User: An aspartate at the end of a helix, with leucines nearby, marks this site on KmtR, an HTH-type transcriptional regulator from Thiomonas sp. My binder is a nanobody, numbered sequentially along its chain.

Target: MVAEETIELLRAMANRRRLILLSLLLDGEHNVSALQALSGHTQACVSQHLAVMRKARLVAAQRRGHSVVYRLQPQVAGAVRELLGACLAPT

Starting nanobody: QVQLVESGGGLVQAGGSLRLSCAASGSISRVKYQGWYRQAPGKQRELVAAIMRDGRIFYADSVKGRFTLSRDNAKNTVYLQMNSLKPEDTAVYYCNVRSYGFYWGQGTQVTVSS

Here is the predicted structure of the unmutated complex.
């Protein structure tokens, strides 16, 4: 039996822009400005995709003073690392 | 295979300076960005500074004005000049190159005493 939460997680991952953001979050926690700079996407695009991933419990937001940092939820970080490592490794 | 070699870490008093170096042993194709992350005990690894392919540089707010990232393409080396160091900067610093793959150095310890 596949839980609906697992399906929501997979749907949240099934997007090129979100996979790029997830790969950045494997490197460490980042605020929106860092994600914008490193991904090359607009702030609006980054913020929209982060909201999708947060609702699916793929990422978490934490306030740090006047800014918000994002990180992978600990319970999914290993699976994301395995998936992206397999898909992004050079051949 | 490409290796990233960090150097320049160490122990320094608050207010002091250190310069970190990261040399690549070979070429990495289609580099998207490169720079430095750091991780203090019990904390998540965080971005310090990165230089993008187009030359733009990003700095974390906590280091702006104190740290300077530069790149020497002839030597395949990236430098992090760290001035006005604070105890809060104490961490293991990791060099990073992002392309299709994930390239990381082994880390170099920076300890800032008060």

How does it sit on the target?

Reply: That aspartate is the target's Asp27, and the binder's Tyr33, Tyr37, Arg45, Arg98 and Trp104 all meet it. The binder's framework lies along the target's Gly28 to Asn31 loop, while CDR2 covers the helix carrying Ala34 and Ala37. All structures and outcomes here come from computation, not experiment. Each mutant is made from the best design so far and compared with it.

User: Should Y33W with R56S be considered a gain-of-binding mutant?

Reply: No, it is predicted to lose binding. In CDR1, Trp33 keeps the tyrosine's contacts with the target's Leu24 and Leu38 but lacks its hydrogen bond to Asp27. In CDR2, Ser56 gives up a faint contact with Ala37. The binder's Arg98 also loses its salt bridge to Asp27, which may matter, though neither substitution can be blamed alone.

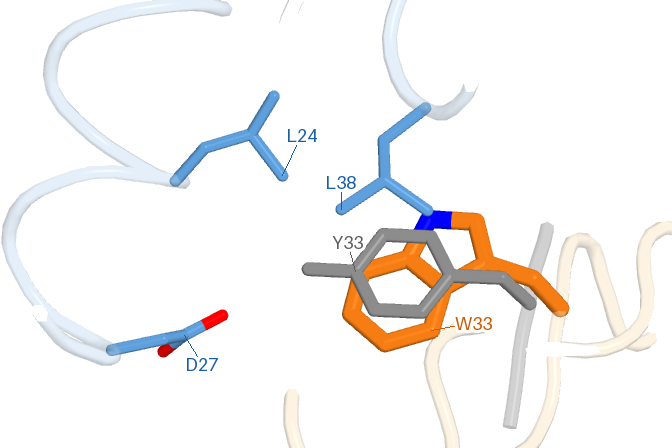
Y33W beside the target's Leu24, Asp27 and Leu38, with the old side chain gray, the new one orange and target residues blue. Throughout, dashed lines are the polar contacts of just the one model drawn; the discussion ignores those that don't recur across predictions.

User: How does N96G with Y100W, both in CDR3, change binding?

Reply: It sharply erodes predicted binding. Gly96 drops a light touch on the target's Asp27, and Trp100 rests on Ala89 where tyrosine grazed Leu88. Despite new contacts from the binder's Arg56 and Phe102, its Arg45 loses a backbone hydrogen bond to Glu29 and its Arg98 a hydrogen bond to Ser23. The extra packing apparently cannot replace those bonds.

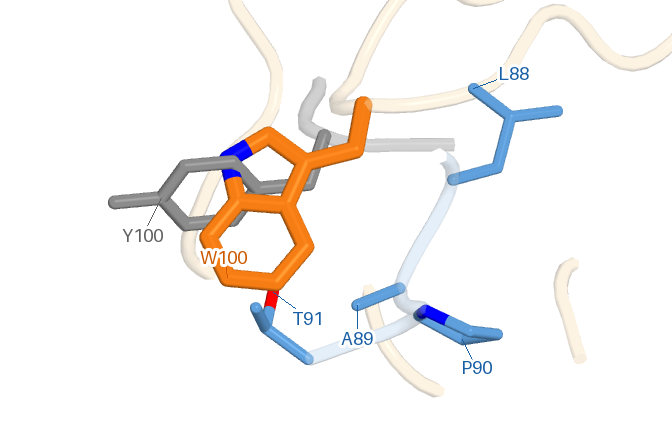
Y100W near the target's Leu88, Ala89 and Pro90.

User: Does R56F compromise recognition of the target?

Reply: Yes, modelled recognition is compromised. Phenylalanine only skims the target's Ala37, as arginine did, and the binder's Leu47 and Met52 gain contact with Leu38. These contacts don't explain the decline.

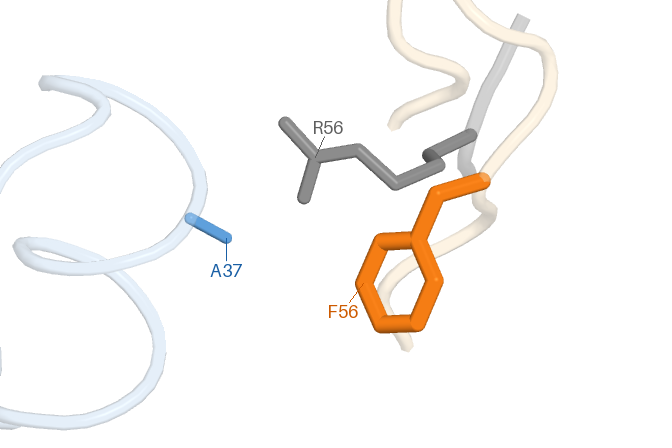
R56F next to the target's Ala37.

User: Is R98I a favourable change for binding?

Reply: No, it is predicted to be very unfavourable, and the mutant cannot be placed reliably on the target. Arg98 in CDR3 lies against the target's Ser23, hydrogen-bonds to it and forms a salt bridge with Asp27. Isoleucine has neither the charge nor the hydrogen-bond donors for that role.

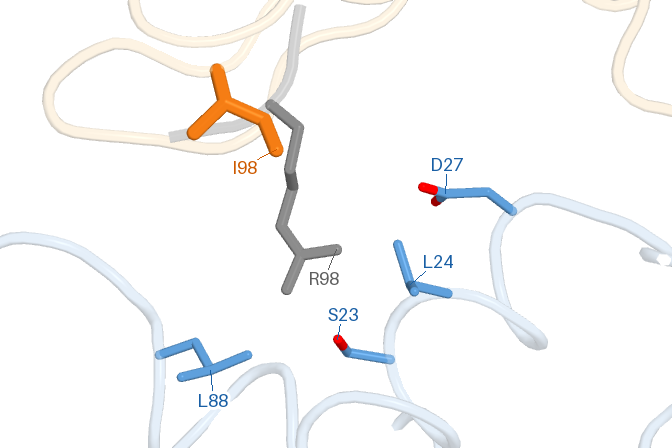
R98I laid onto the earlier design's pose, by the target's Ser23, Leu24 and Asp27.

User: Does R98T with G101N strengthen binding?

Reply: No, predicted binding gets much weaker, again with no trustworthy binding mode. Threonine is polar but short and uncharged, so it probably cannot replace arginine's link to the target's Asp27. Gly101, also in CDR3, only brushed Leu88, and the effect of asparagine there cannot be separated out.

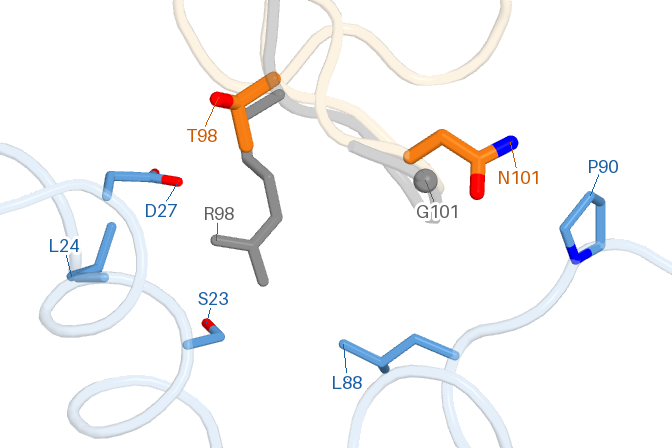
R98T and G101N with the target's Ser23, Asp27 and Leu88.

User: Does Y33H count as a gain-of-binding mutant?

Reply: Yes, it is predicted to gain binding and becomes the best design so far. His33 keeps the contact with the target's Leu38 while giving up Leu24 and the hydrogen bond to Asp27. That bond is evidently dispensable. A smaller ring may fit better here, although the contacts alone don't account for the gain.

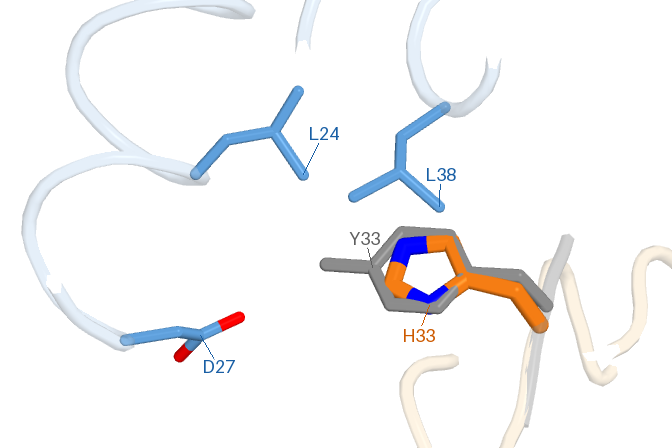
Y33H among the target's Leu24, Asp27 and Leu38.

User: What does S99T do to binding?

Reply: It erodes computed binding. Neither side chain at this CDR3 position touches the target consistently, though the binder's neighbouring Tyr100 now leans on Pro90. Threonine's branch may shift the loop, but the contacts give no clear cause.

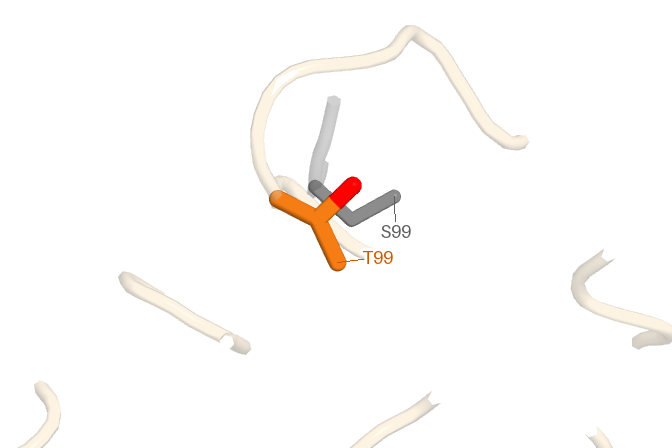
S99T, with no target residue close enough to draw.

User: Does M52I with F58S compromise recognition?

Reply: Yes, predicted recognition suffers badly, and no dependable pose emerges. In CDR2, Met52 lay against the target's Ala37, and Phe58 covered Ser33, Ala34 and Ala37. A branched isoleucine and a small polar serine may leave this largely nonpolar patch poorly covered, but either could be responsible.

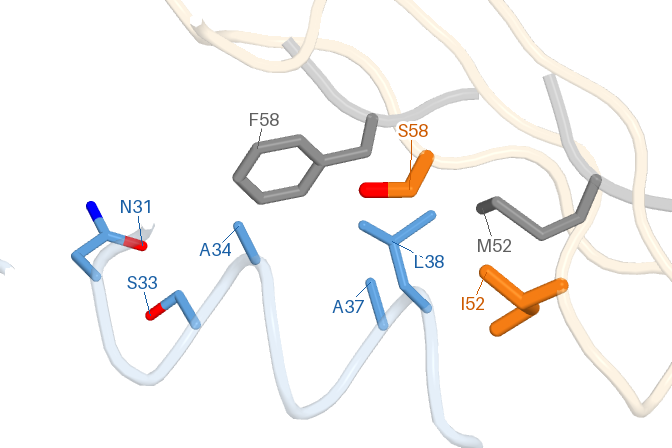
F58S and M52I facing the target's Ser33, Ala34, Ala37 and Leu38.

User: Is I57T favourable?

Reply: No, it is computed to be strongly unfavourable. Neither residue at this CDR2 position makes lasting contact with the target, yet the binder's Arg98 stops packing against Ser23. Isoleucine may support the nanobody's own structure, so the effect could be indirect.

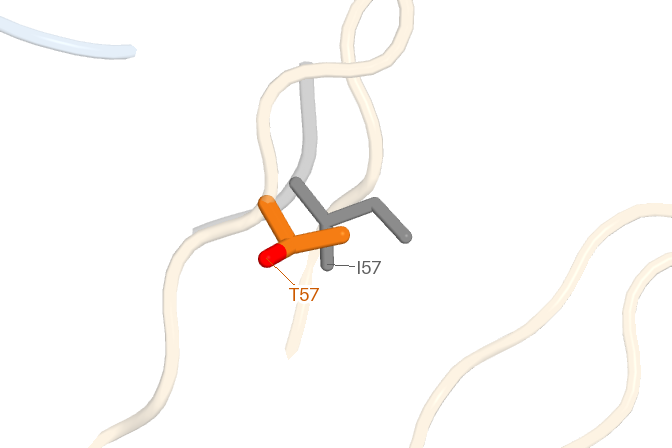
I57T, with no target residue within drawing range.

User: Does R98M make binding stronger?

Reply: No, binding is expected to be far weaker, and the pose becomes uncertain. In the best design so far, Arg98 hydrogen-bonds to both the side chain and backbone of the target's Ser23 and pairs with Asp27. Methionine is long and flexible but neutral, which suggests that reach alone is not enough.

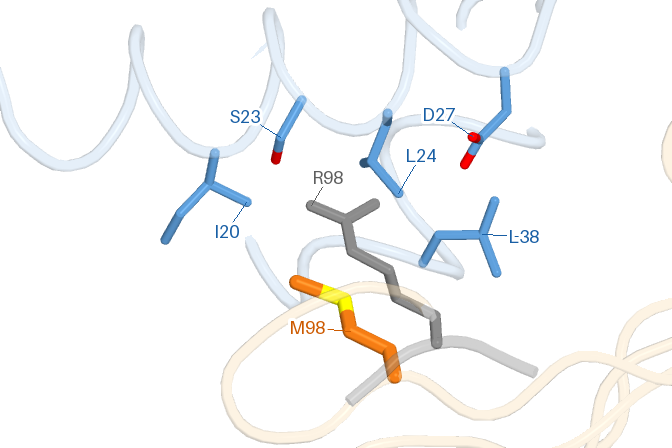
R98M near the target's Ser23, Leu24 and Asp27.

User: Would you class M52K with R98N as gain-of-binding?

Reply: No, it loses a great deal of predicted binding and has no reliable placement. Lysine brings a charge to where methionine met the target's nonpolar Ala37. Asparagine can donate hydrogen bonds but cannot form arginine's salt bridge with Asp27. Losing Arg98 could be enough by itself, so this says little about Lys52.

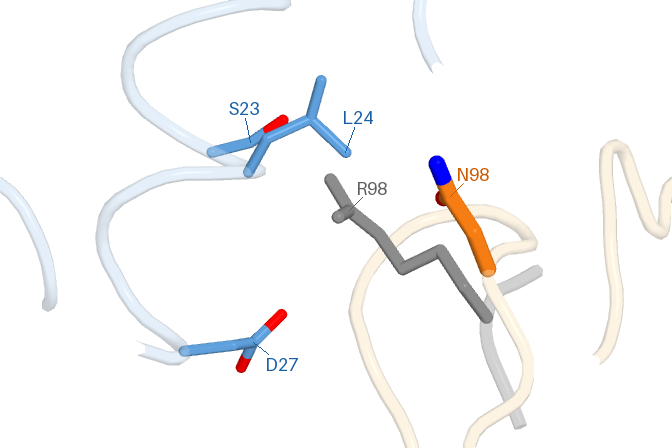
R98N beside the target's Ser23, Leu24 and Asp27.

User: How does F58V affect binding?

Reply: It boosts predicted binding, making this the best design so far. Valine keeps the target's Ala34 and lets go of Ser33 and Ala37. The binder's Tyr37 now meets Gly28, its Leu47 forms a backbone hydrogen bond with Glu29, and its Met52 reaches Leu38, while its Phe102 leaves Leu88. The smaller side chain probably lets the nanobody settle closer against the target's loop.

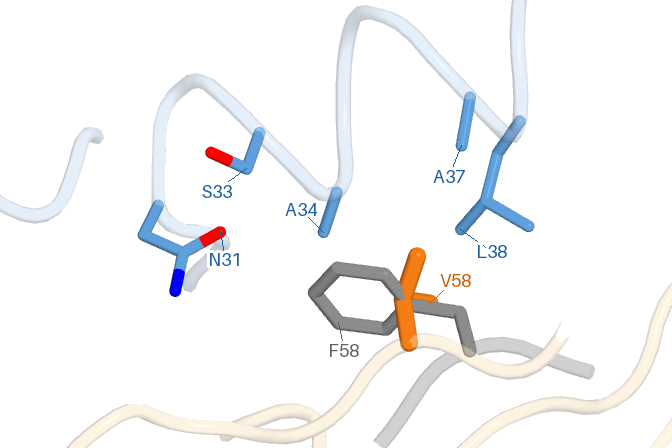
F58V facing the target's Ser33, Ala34, Ala37 and Leu38.

User: Does G101I impair recognition?

Reply: Yes, recognition is impaired in the prediction. Glycine grazed the target's Pro90, whereas isoleucine finds no stable partner, and the binder's Arg98 loses its hydrogen bond to the Ser23 backbone. In this setting, the added bulk may disturb CDR3 without earning a contact.

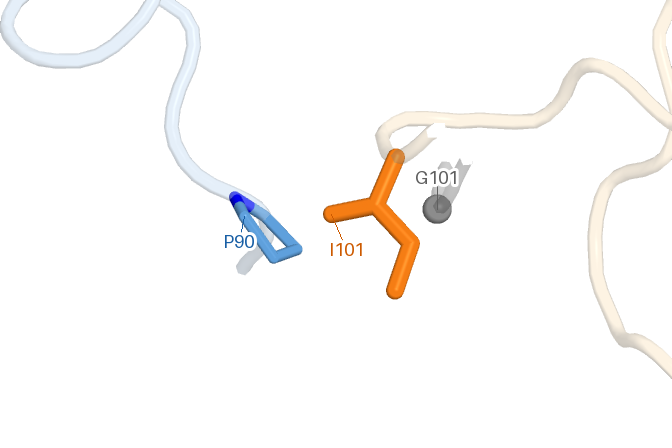
G101I near the target's Pro90.

User: Is S29F a favourable substitution?

Reply: No, it is predicted to be unfavourable. This CDR1 position has no persistent target contact with either side chain. The binder's Phe102 gains a contact with Asp27, but nothing at the interface clearly explains the loss.

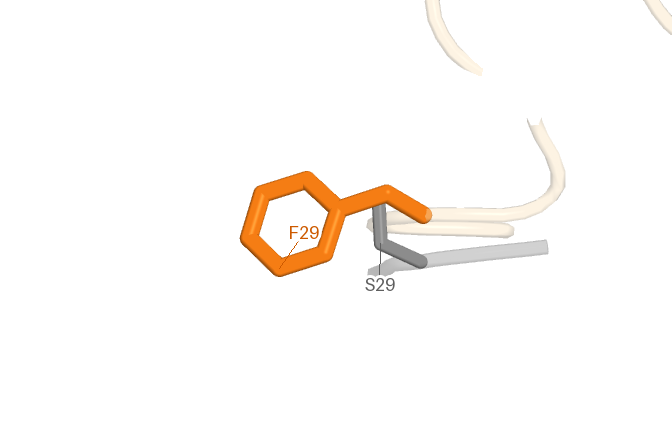
S29F, with no target residue near enough to show.

User: Does G101I with F102S strengthen binding?

Reply: Yes, it strengthens modelled binding, and both substitutions join the best design so far. Ile101 now rests against the target's Leu88, where glycine only grazed Pro90. Ser102 hydrogen-bonds to Asp27, where phenylalanine merely brushed Ser23. Since G101I alone was worse, serine may give isoleucine room to reach a hydrophobic partner. Without F102S on its own, we cannot tell how much isoleucine adds.

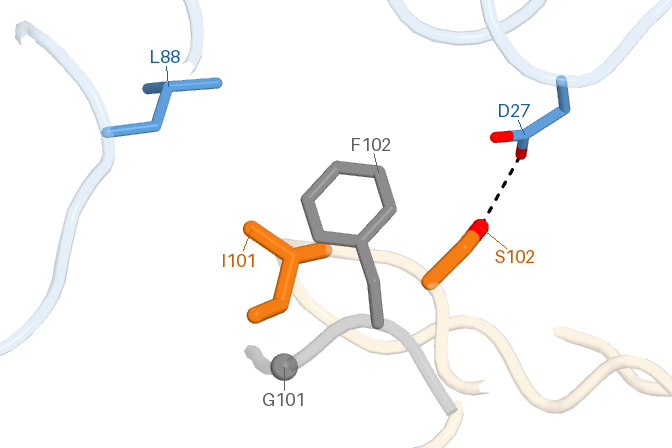
G101I and F102S by the target's Asp27 and Leu88, with the old binder laid onto the new pose.

User: Is V58D a gain-of-binding mutant?

Reply: No, the predicted loss is large. Valine now touches the target's Ala34 and Leu38, while aspartate trades Leu38 for Ala37. The binder's Met52 also leaves Leu38 and its Asp61 stops packing on Ser67, although its Arg98 gains Leu24. Placing a carboxylate against nonpolar side chains is probably costly.

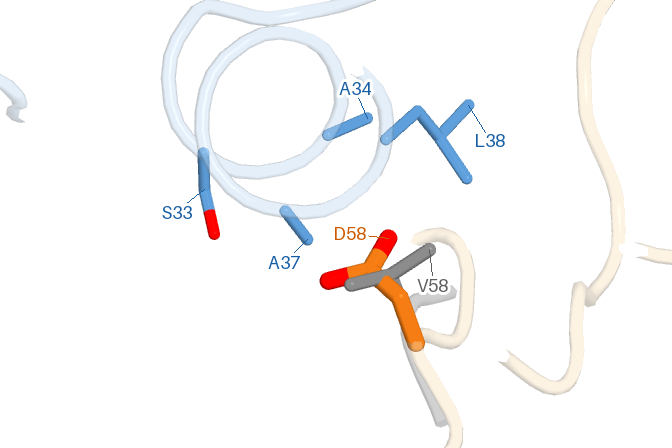
V58D against the target's Ala34, Ala37 and Leu38.

User: How does S102H change binding?

Reply: It erodes predicted binding. Histidine keeps serine's hydrogen bond to the target's Asp27, the binder's Tyr59 gains a backbone hydrogen bond to Asn31, and its Arg98 reaches Leu24. The contacts don't explain the decline, though a ring here may crowd CDR3.

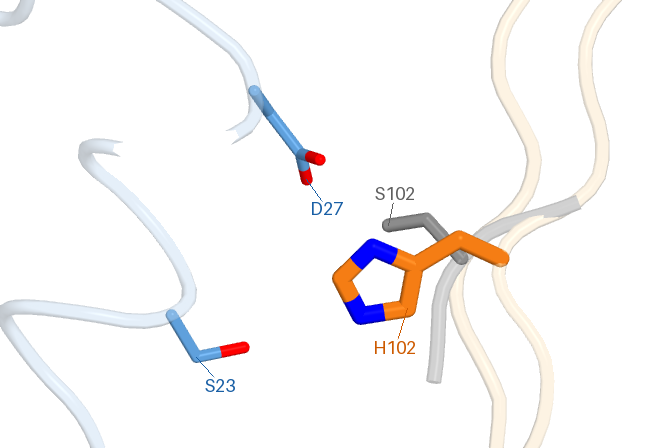
S102H beside the target's Ser23 and Asp27.

User: Does V58T compromise recognition?

Reply: No, predicted recognition is essentially unaffected, and Val58 stays. Threonine has nearly valine's shape, keeps the target's Ala34 and Leu38, and adds Ala37. The patch seems to tolerate a neutral hydroxyl far better than a charge.

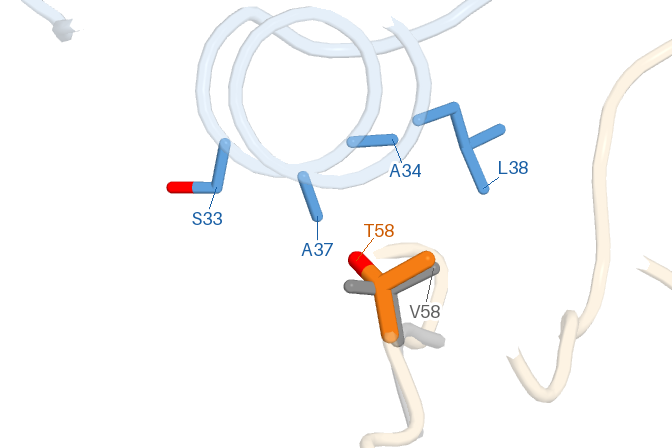
V58T against the target's Ala34, Ala37 and Leu38.

User: Which design is best overall?

Reply: The one carrying Y33H, F58V, G101I and F102S. It is predicted to bind far better than the start, with a confidently modelled interface.

Final nanobody: QVQLVESGGGLVQAGGSLRLSCAASGSISRVKHQGWYRQAPGKQRELVAAIMRDGRIVYADSVKGRFTLSRDNAKNTVYLQMNSLKPEDTAVYYCNVRSYISYWGQGTQVTVSS

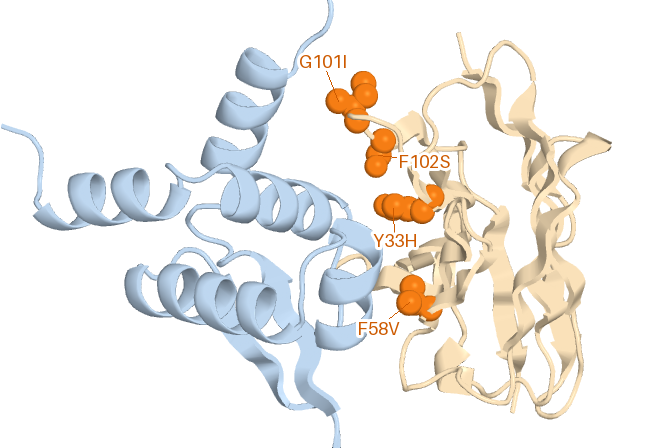
The final complex, with the target pale blue, the binder pale orange and side chains that differ from the start as orange spheres.

User: What does this target want from a binder?

Reply: Above all, the predictions favour arginine at binder position 98, bridging to the target's Asp27 and hydrogen-bonding to Ser23. Every mutant lacking it fares far worse. Nearby, they favour a small hydrogen-bond donor, Ser102, for Asp27, paired with hydrophobic Ile101 for Leu88.

Against the target's Ala34, Ala37 and Leu38, they favour modest, uncharged side chains: the binder's His33, Met52, and valine or threonine at 58. The framework supplies the rest, with the binder's Tyr37, Arg45, Leu47 and Trp104 holding the target's Asp27 to His30 stretch, and its Asp61 bonding to Asn31 and Ser67.

They argue against aspartate at binder position 58, a ring in place of Ser102, and Ile101 while Phe102 remains. They also favour leaving the binder's Ser29, Arg56, Ile57 and Ser99 alone, since the substitutions tried there lower predicted binding even though those residues have little or no contact with the target.